Interviewer: The target is a TetR family transcriptional regulator from Arthrobacter nitrophenolicus, possibly just one domain of it.

Target sequence: MAHETSMSLASIYYHFQGKPELFTACVFEVSHRIMNATSSQEPSEKLLQTREAVNLVWTWAEHHREEARLLYVWAVAGPPEAKAVRHRFEEYYVRRARRRMRRVGGSTPLDFAVERLASRTYMSLAMGVAEAWVEEHPLGGTLDQHRIAAALAEVSVRLTGVP

Starting minibinder, 82 residues: DDDDDDDDDEDEAIQELFGRMRRYVRQLERIPSPEDRRRIFRQFRRRVYREYSDELDDEDIEIVLFFGLPGFPELYPVLREP

Modelled complex:
Amino acid sequence: MAHETSMSLASIYYHFQGKPELFTACVFEVSHRIMNATSSQEPSEKLLQTREAVNLVWTWAEHHREEARLLYVWAVAGPPEAKAVRHRFEEYYVRRARRRMRRVGGSTPLDFAVERLASRTYMSLAMGVAEAWVEEHPLGGTLDQHRIAAALAEVSVRLTGVP
Amino acid sequence: DDDDDDDDDEDEAIQELFGRMRRYVRQLERIPSPEDRRRIFRQFRRRVYREYSDELDDEDIEIVLFFGLPGFPELYPVLREP
């Protein structure tokens, strides 16, 4: 009996209900693996274009769909500490989006306000699309990541004004 | 469950094991054979259960191994072994 199972996703989710610190640690690991994977290909002195940055994150998520579910879906209603980790993940990409925008943007207080709002909106959109994508295609699905990722990348360019 | 000291020790063990997993994943990346990676990972998994069984239950260990092991889908079946 004790040897009968690998844990299913449902069993893992149930186990987390009693273990908020374990859940938070797992969210932290997933978030940092994504950030590390993308930062190794986007050094700070040579930021990727918006489309390339979006595709890099989605390529990682497609290859790690079960881990992505933890970050994009389960952490949404998680304990406060896991939500804070998720928020720091978002802030990492918001800051990178703002840096890309600053290269072509103006310098007035209104310009900075637009930059902050647009980068936040872009990230909120990306997180919401990721959540929906994971929920619609839990087994690796037939929807091509390039179709969804390409559409998100194009909307992201329109929101931020930066290709 | 009721013991605050056990909770602190458990959190420290989880963080230590994730740290160890990060270093171990870099070692696995240098091994080209999937069969060698599975064999080595089986040995590592046995050591982890032996070393952490006093601080973490088996499900906690399995969860940490699962989420600490990105990019090696051929190793996930090892997690289901007895």

How does this design sit?

Designer: All the structures and outcomes here are computed, and none is measured. The binder's first and third helices lie against the target, with Ile14, Phe18, Ile63 and Phe67 covering a largely hydrophobic patch that includes target Phe16, Leu22 and Cys26. Binder Asp57 and Asp60 form salt bridges with target Lys19, and binder Arg22 forms one with target Glu29.

Interviewer: What happens with D60W and F67V, both in the third helix?

Designer: That design underperforms badly in silico and cannot be placed reliably on the target. In the parent sequence, Asp60 bonds to target His15 and Lys19, while Phe67 rests among target Ile12, Phe16, Cys26, Glu67 and Leu70. Tryptophan removes the charge and valine would fill less space, so either replacement could be responsible.

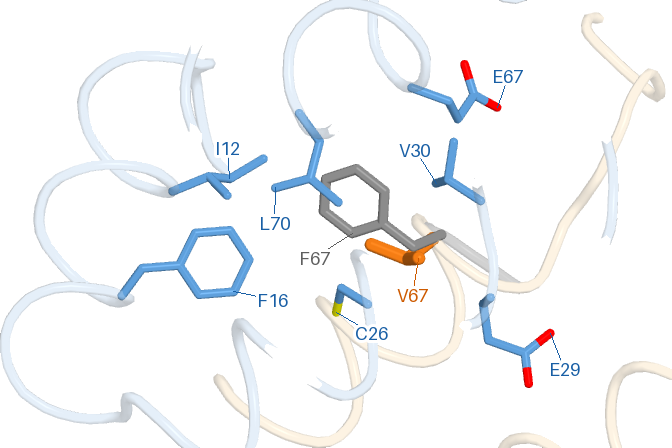
F67V overlaid on the parent's pose near target Phe16, Cys26 and Leu70, with the old side chain gray, the new one orange and target residues blue. Here and below, any dashes link polar atoms that lie close in one sampled model; the text goes by what most predictions agree on, which may be fewer bonds.

Interviewer: And F18A in the first helix, with I63L in the third?

Designer: The pair comes out far behind in the prediction, with no dependable binding position. Binder Phe18 covers target Ala25, Cys26 and Glu29, a span too wide for alanine. Ile63 meets target Met7, His15, Phe16 and Leu22, and leucine keeps its size but branches differently. Losing the ring seems the harsher change, though this design cannot separate them.

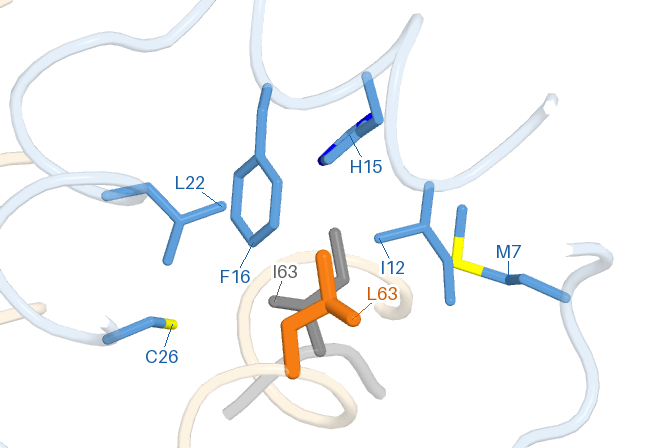
I63L beside target Met7, His15, Phe16 and Leu22.

Interviewer: What about Q15D, in the first helix?

Designer: It is predicted to impair binding severely, leaving the pose uncertain. Binder Gln15 only grazes target Ala25, so the contacts don't explain this. Aspartate may weaken the helix or bring unwelcome charge near target Glu21 and Glu29.

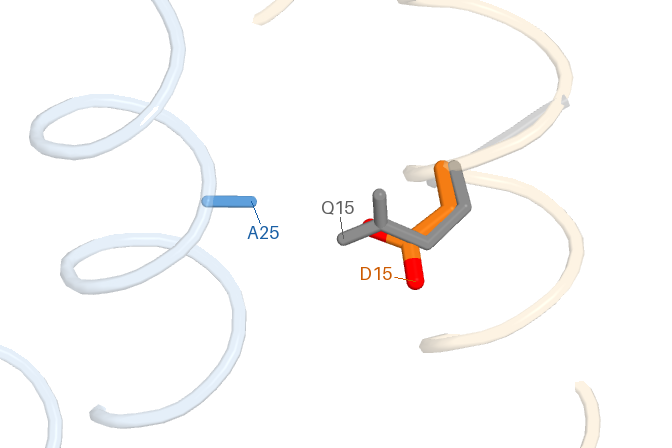
Q15D overlaid on the parent's pose, next to target Ala25.

Interviewer: How does E10D, earlier in that helix, fare?

Designer: It comes out about level, and the parent sequence stays. Binder Glu10 brushes target Lys19, whereas the shorter aspartate keeps the charge but has no lasting contact. That faint touch appears dispensable.

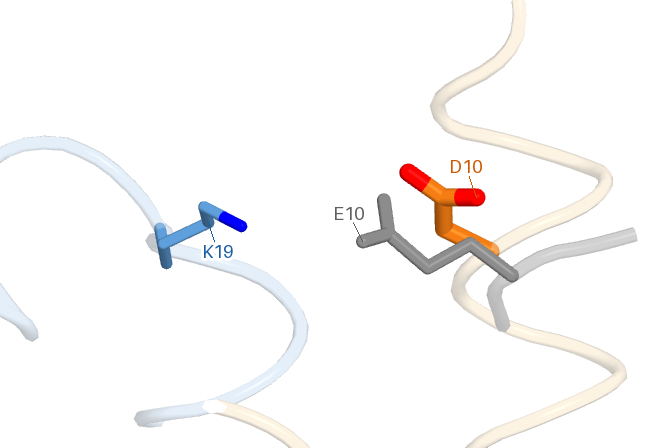
E10D with target Lys19.

Interviewer: Suppose that helix takes E10N and F18L.

Designer: The design underperforms in silico, and its placement is unreliable. Asparagine removes a charge near target Lys19, and leucine offers target Ala25, Cys26 and Glu29 less surface than the flat ring. Both designs lacking binder Phe18 suggest the ring matters, although each carries a second replacement.

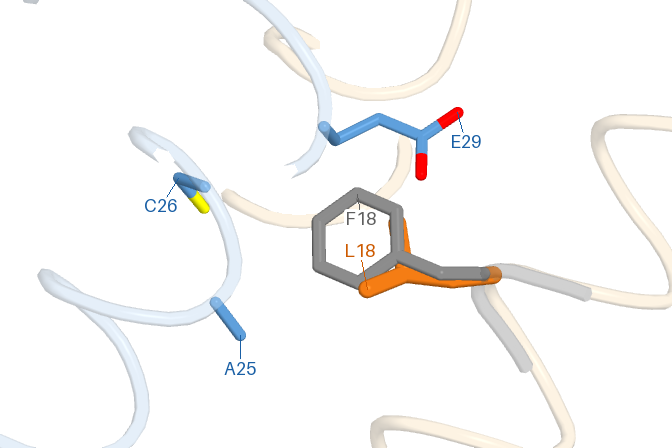
F18L against target Ala25, Cys26 and Glu29.

Interviewer: What do P70T and F72Y do in the loop after the third helix?

Designer: Together they are predicted to improve binding, and both enter the parent sequence. Pro70 only skims target Arg33 and His64. Thr70 makes a backbone hydrogen bond to Arg33 and nestles against it and target Trp60 and Glu67. Tyr72 just reaches Arg33, where phenylalanine had no stable contact, and binder Phe67 gains target Val30. A loop freed of proline's rigid ring may settle closer, but either replacement could contribute.

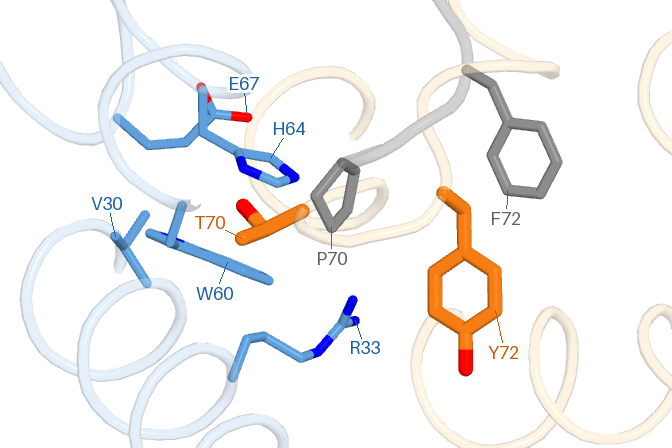
P70T and F72Y with target Val30, Arg33, Trp60, His64 and Glu67.

Interviewer: How about E10K in the first helix and E59F in the third?

Designer: They fall far behind in the prediction, and no trustworthy pose emerges. Lysine puts a positive charge near target Lys19, while phenylalanine replaces a flexible acid lying against target His15. Repulsion or crowding is plausible, but I can't tell which.

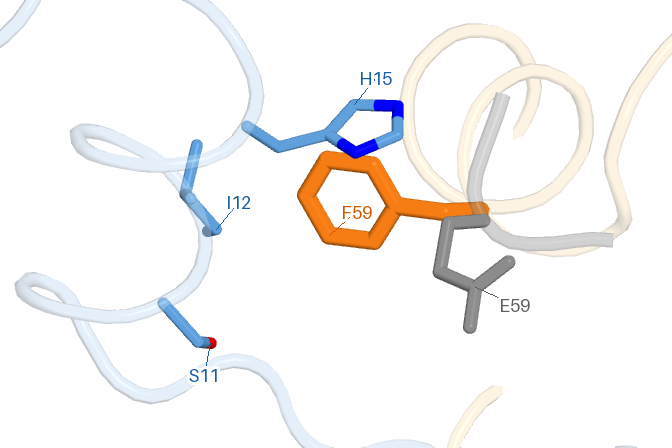
E59F overlaid on the parent's pose, near target Ser11, Ile12 and His15.

Interviewer: What does Y76F do in the fourth helix?

Designer: It is predicted to impair binding. The hydrogen bond from binder Tyr76 to target Glu67 disappears with the hydroxyl, and phenylalanine merely grazes target Glu4. Binder Glu62 gains a hydrogen bond to target Ser6, apparently without compensating. I infer that Glu67 favors a polar partner.

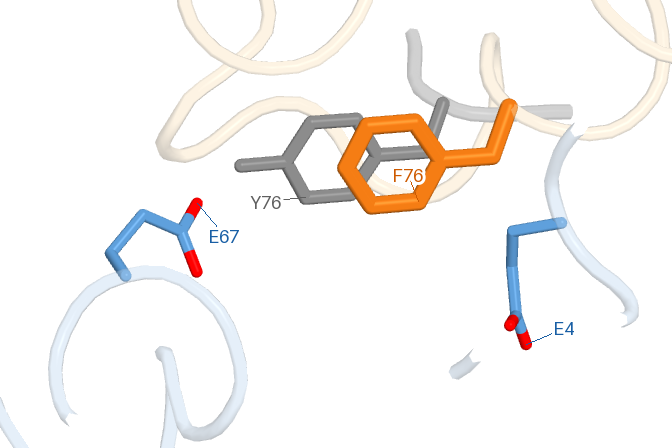
Y76F with target Glu4 and Glu67.

Interviewer: And E81S, in the tail?

Designer: This design comes out behind in the prediction. Binder Glu81 has only a faint contact with target Glu4, and serine has no consistent one, which explains little. The cost may be indirect: binder Phe66 gains target Leu9 and Ile12, but Phe67 loses target Val30 and Thr70 loses target Trp60.

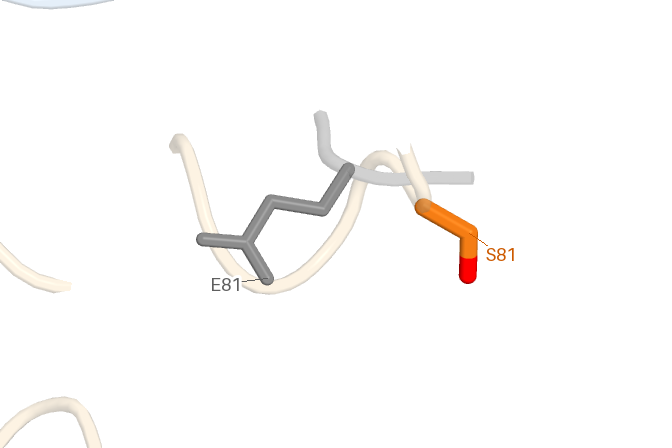
E81S with the earlier binder overlaid on the new pose and no target residue near enough to draw.

Interviewer: What comes of E10P in the first helix with L69F at the end of the third?

Designer: The combination underperforms in silico. Position 10 trades a light touch on target Lys19 for one on target Glu21, and Phe69 loses leucine's marginal contact with target Arg33. The contacts with target Val30 and Trp60 vanish again. Proline could disturb its helix, or the larger ring could shift the neighboring loop.

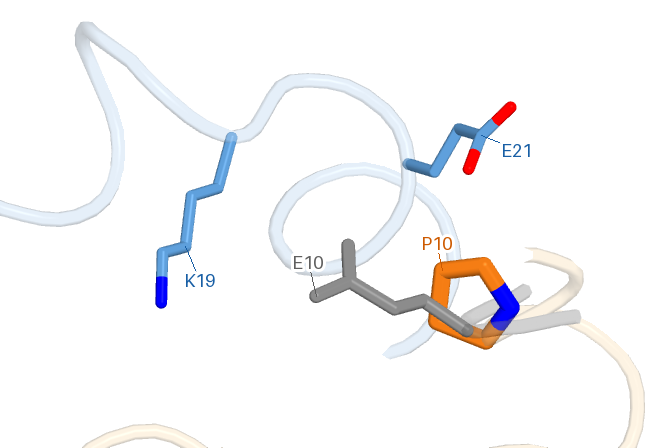
E10P with target Lys19 and Glu21.

Interviewer: How does Y76R compare, back in the fourth helix?

Designer: It outperforms the parent sequence in silico and is carried forward. Tyrosine's hydrogen bond to target Glu67 becomes a salt bridge, and binder Thr70 gains its own hydrogen bond to that glutamate. All three residues tried here fit one reading: a donor suits this acidic spot, and a positively charged donor suits it better.

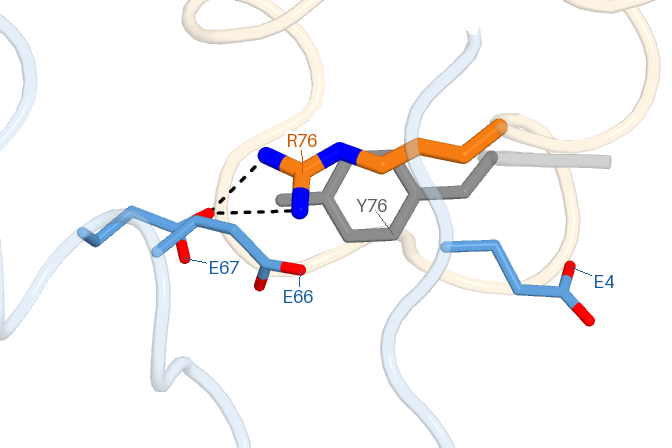
Y76R among target Glu4, Glu66 and Glu67.

Interviewer: What if I63L in the third helix is paired with E74D in the fourth?

Designer: The design comes out ahead in the prediction, so both join the parent sequence. Leu63 keeps target Ile12, His15 and Phe16 but releases Met7 and Leu22. Binder Glu59 picks up Met7, while Glu62 moves from it to target Thr5 and the backbone of Ser6. Neither acid at position 74 holds a target contact. Leucine may help the target's N-terminal stretch settle, though its share isn't isolated. Its acceptability here also points to F18A as the earlier problem.

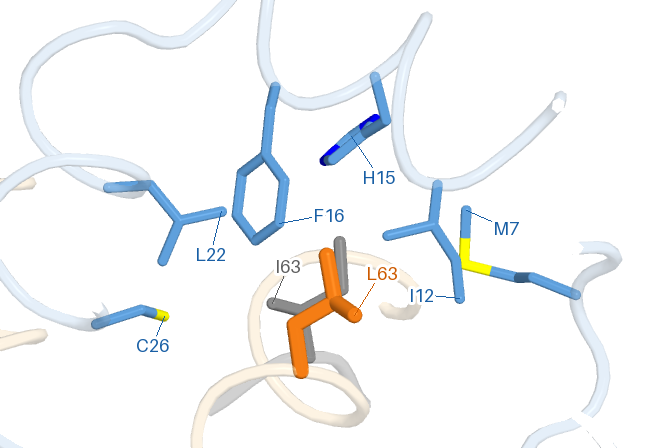
I63L with target Met7, Ile12, His15, Phe16 and Leu22.

Interviewer: What about T70P, restoring the loop's original residue?

Designer: A large impairment of binding is predicted, and the binder adopts a different pose. Thr70's hydrogen bonds and close fit around target Arg33, Trp60 and Glu67 are gone, and proline lies against target Phe28 instead. Proline has neither a hydroxyl nor a backbone NH to donate. The starting design accommodates it, so the dependence on threonine may reflect the other replacements.

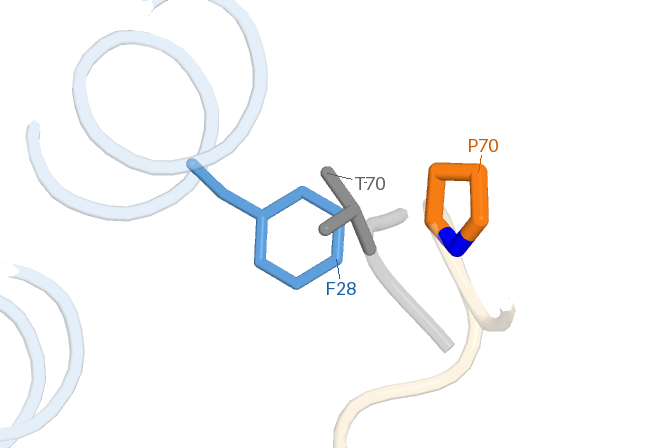
T70P near target Phe28, with the earlier binder overlaid on the new pose.

Interviewer: And S53G, in the second helix?

Designer: The prediction is essentially unchanged, and the parent sequence keeps serine. Neither residue engages the target. Binder Phe66 and Arg76 lose contact with target Glu4, seemingly at little cost.

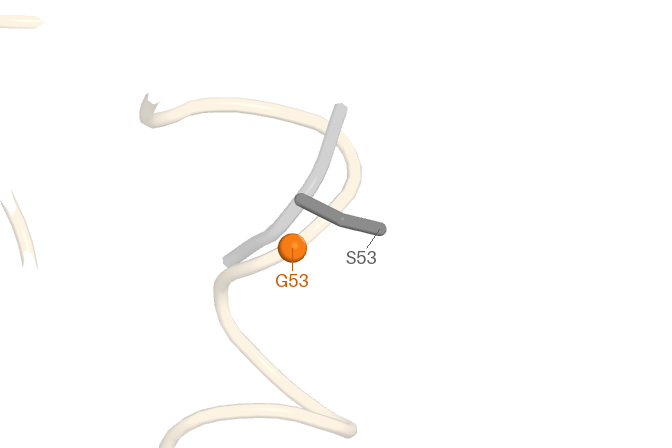
S53G, with no target residue near enough to draw.

Interviewer: How do D57Q, in the loop before the third helix, and L79W, in the fourth helix, fare?

Designer: They underperform by a wide margin in silico. Asp57's salt bridge to target Lys19 becomes a hydrogen bond from neutral glutamine. Leu79 just brushes target Glu4, whereas tryptophan presses against target Ser6, Met7 and Ile12. Meanwhile binder Glu62 loses its bonds to Ser6, and Glu59 loses target His15. The bulky ring may displace useful contacts, or the lost charge may be the cost.

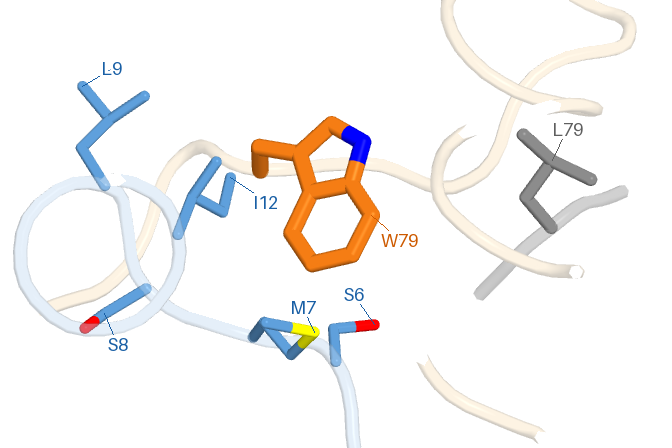
L79W near target Ser6, Met7 and Ile12, with the earlier binder overlaid on the new pose.

Interviewer: Which design is best overall?

Designer: The one carrying I63L, P70T, F72Y, E74D and Y76R. It comes out far ahead of the start in the prediction, with a confidently modelled interface.

Final sequence: DDDDDDDDDEDEAIQELFGRMRRYVRQLERIPSPEDRRRIFRQFRRRVYREYSDELDDEDIELVLFFGLTGYPDLRPVLREP

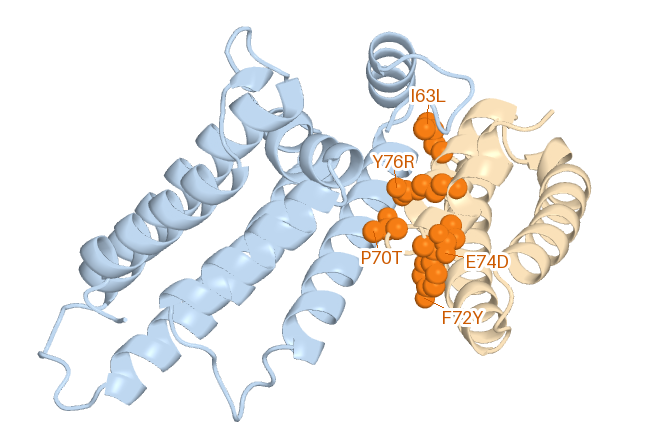
The whole final complex, with the target pale blue, the binder pale orange and side chains that differ from the start as orange spheres.

Interviewer: So what does this target want from a binder?

Designer: The predictions favor a hydrophobic center, with aromatic rings at binder positions 18 and 67 and leucine at 63, covering target Ile12, Phe16, Ala25, Cys26, Val30 and Leu70. Around it, the model keeps acids at 57 and 60 facing target Lys19, Glu62 bonding to target Ser6, and Arg22 facing target Glu29. The clearest single-replacement evidence supports threonine at 70, beside target Arg33, Trp60 and Glu67, and arginine at 76, pairing with that same glutamate.

The predictions disfavor proline at 70 in this setting, phenylalanine at 76, aspartate at 15 and serine at 81, so even lightly touching positions deserve care. Less certainly, because those replacements come in pairs, they argue against shrinking the central rings, neutralizing the acids at 57 and 60, or adding bulky aromatics at the rim.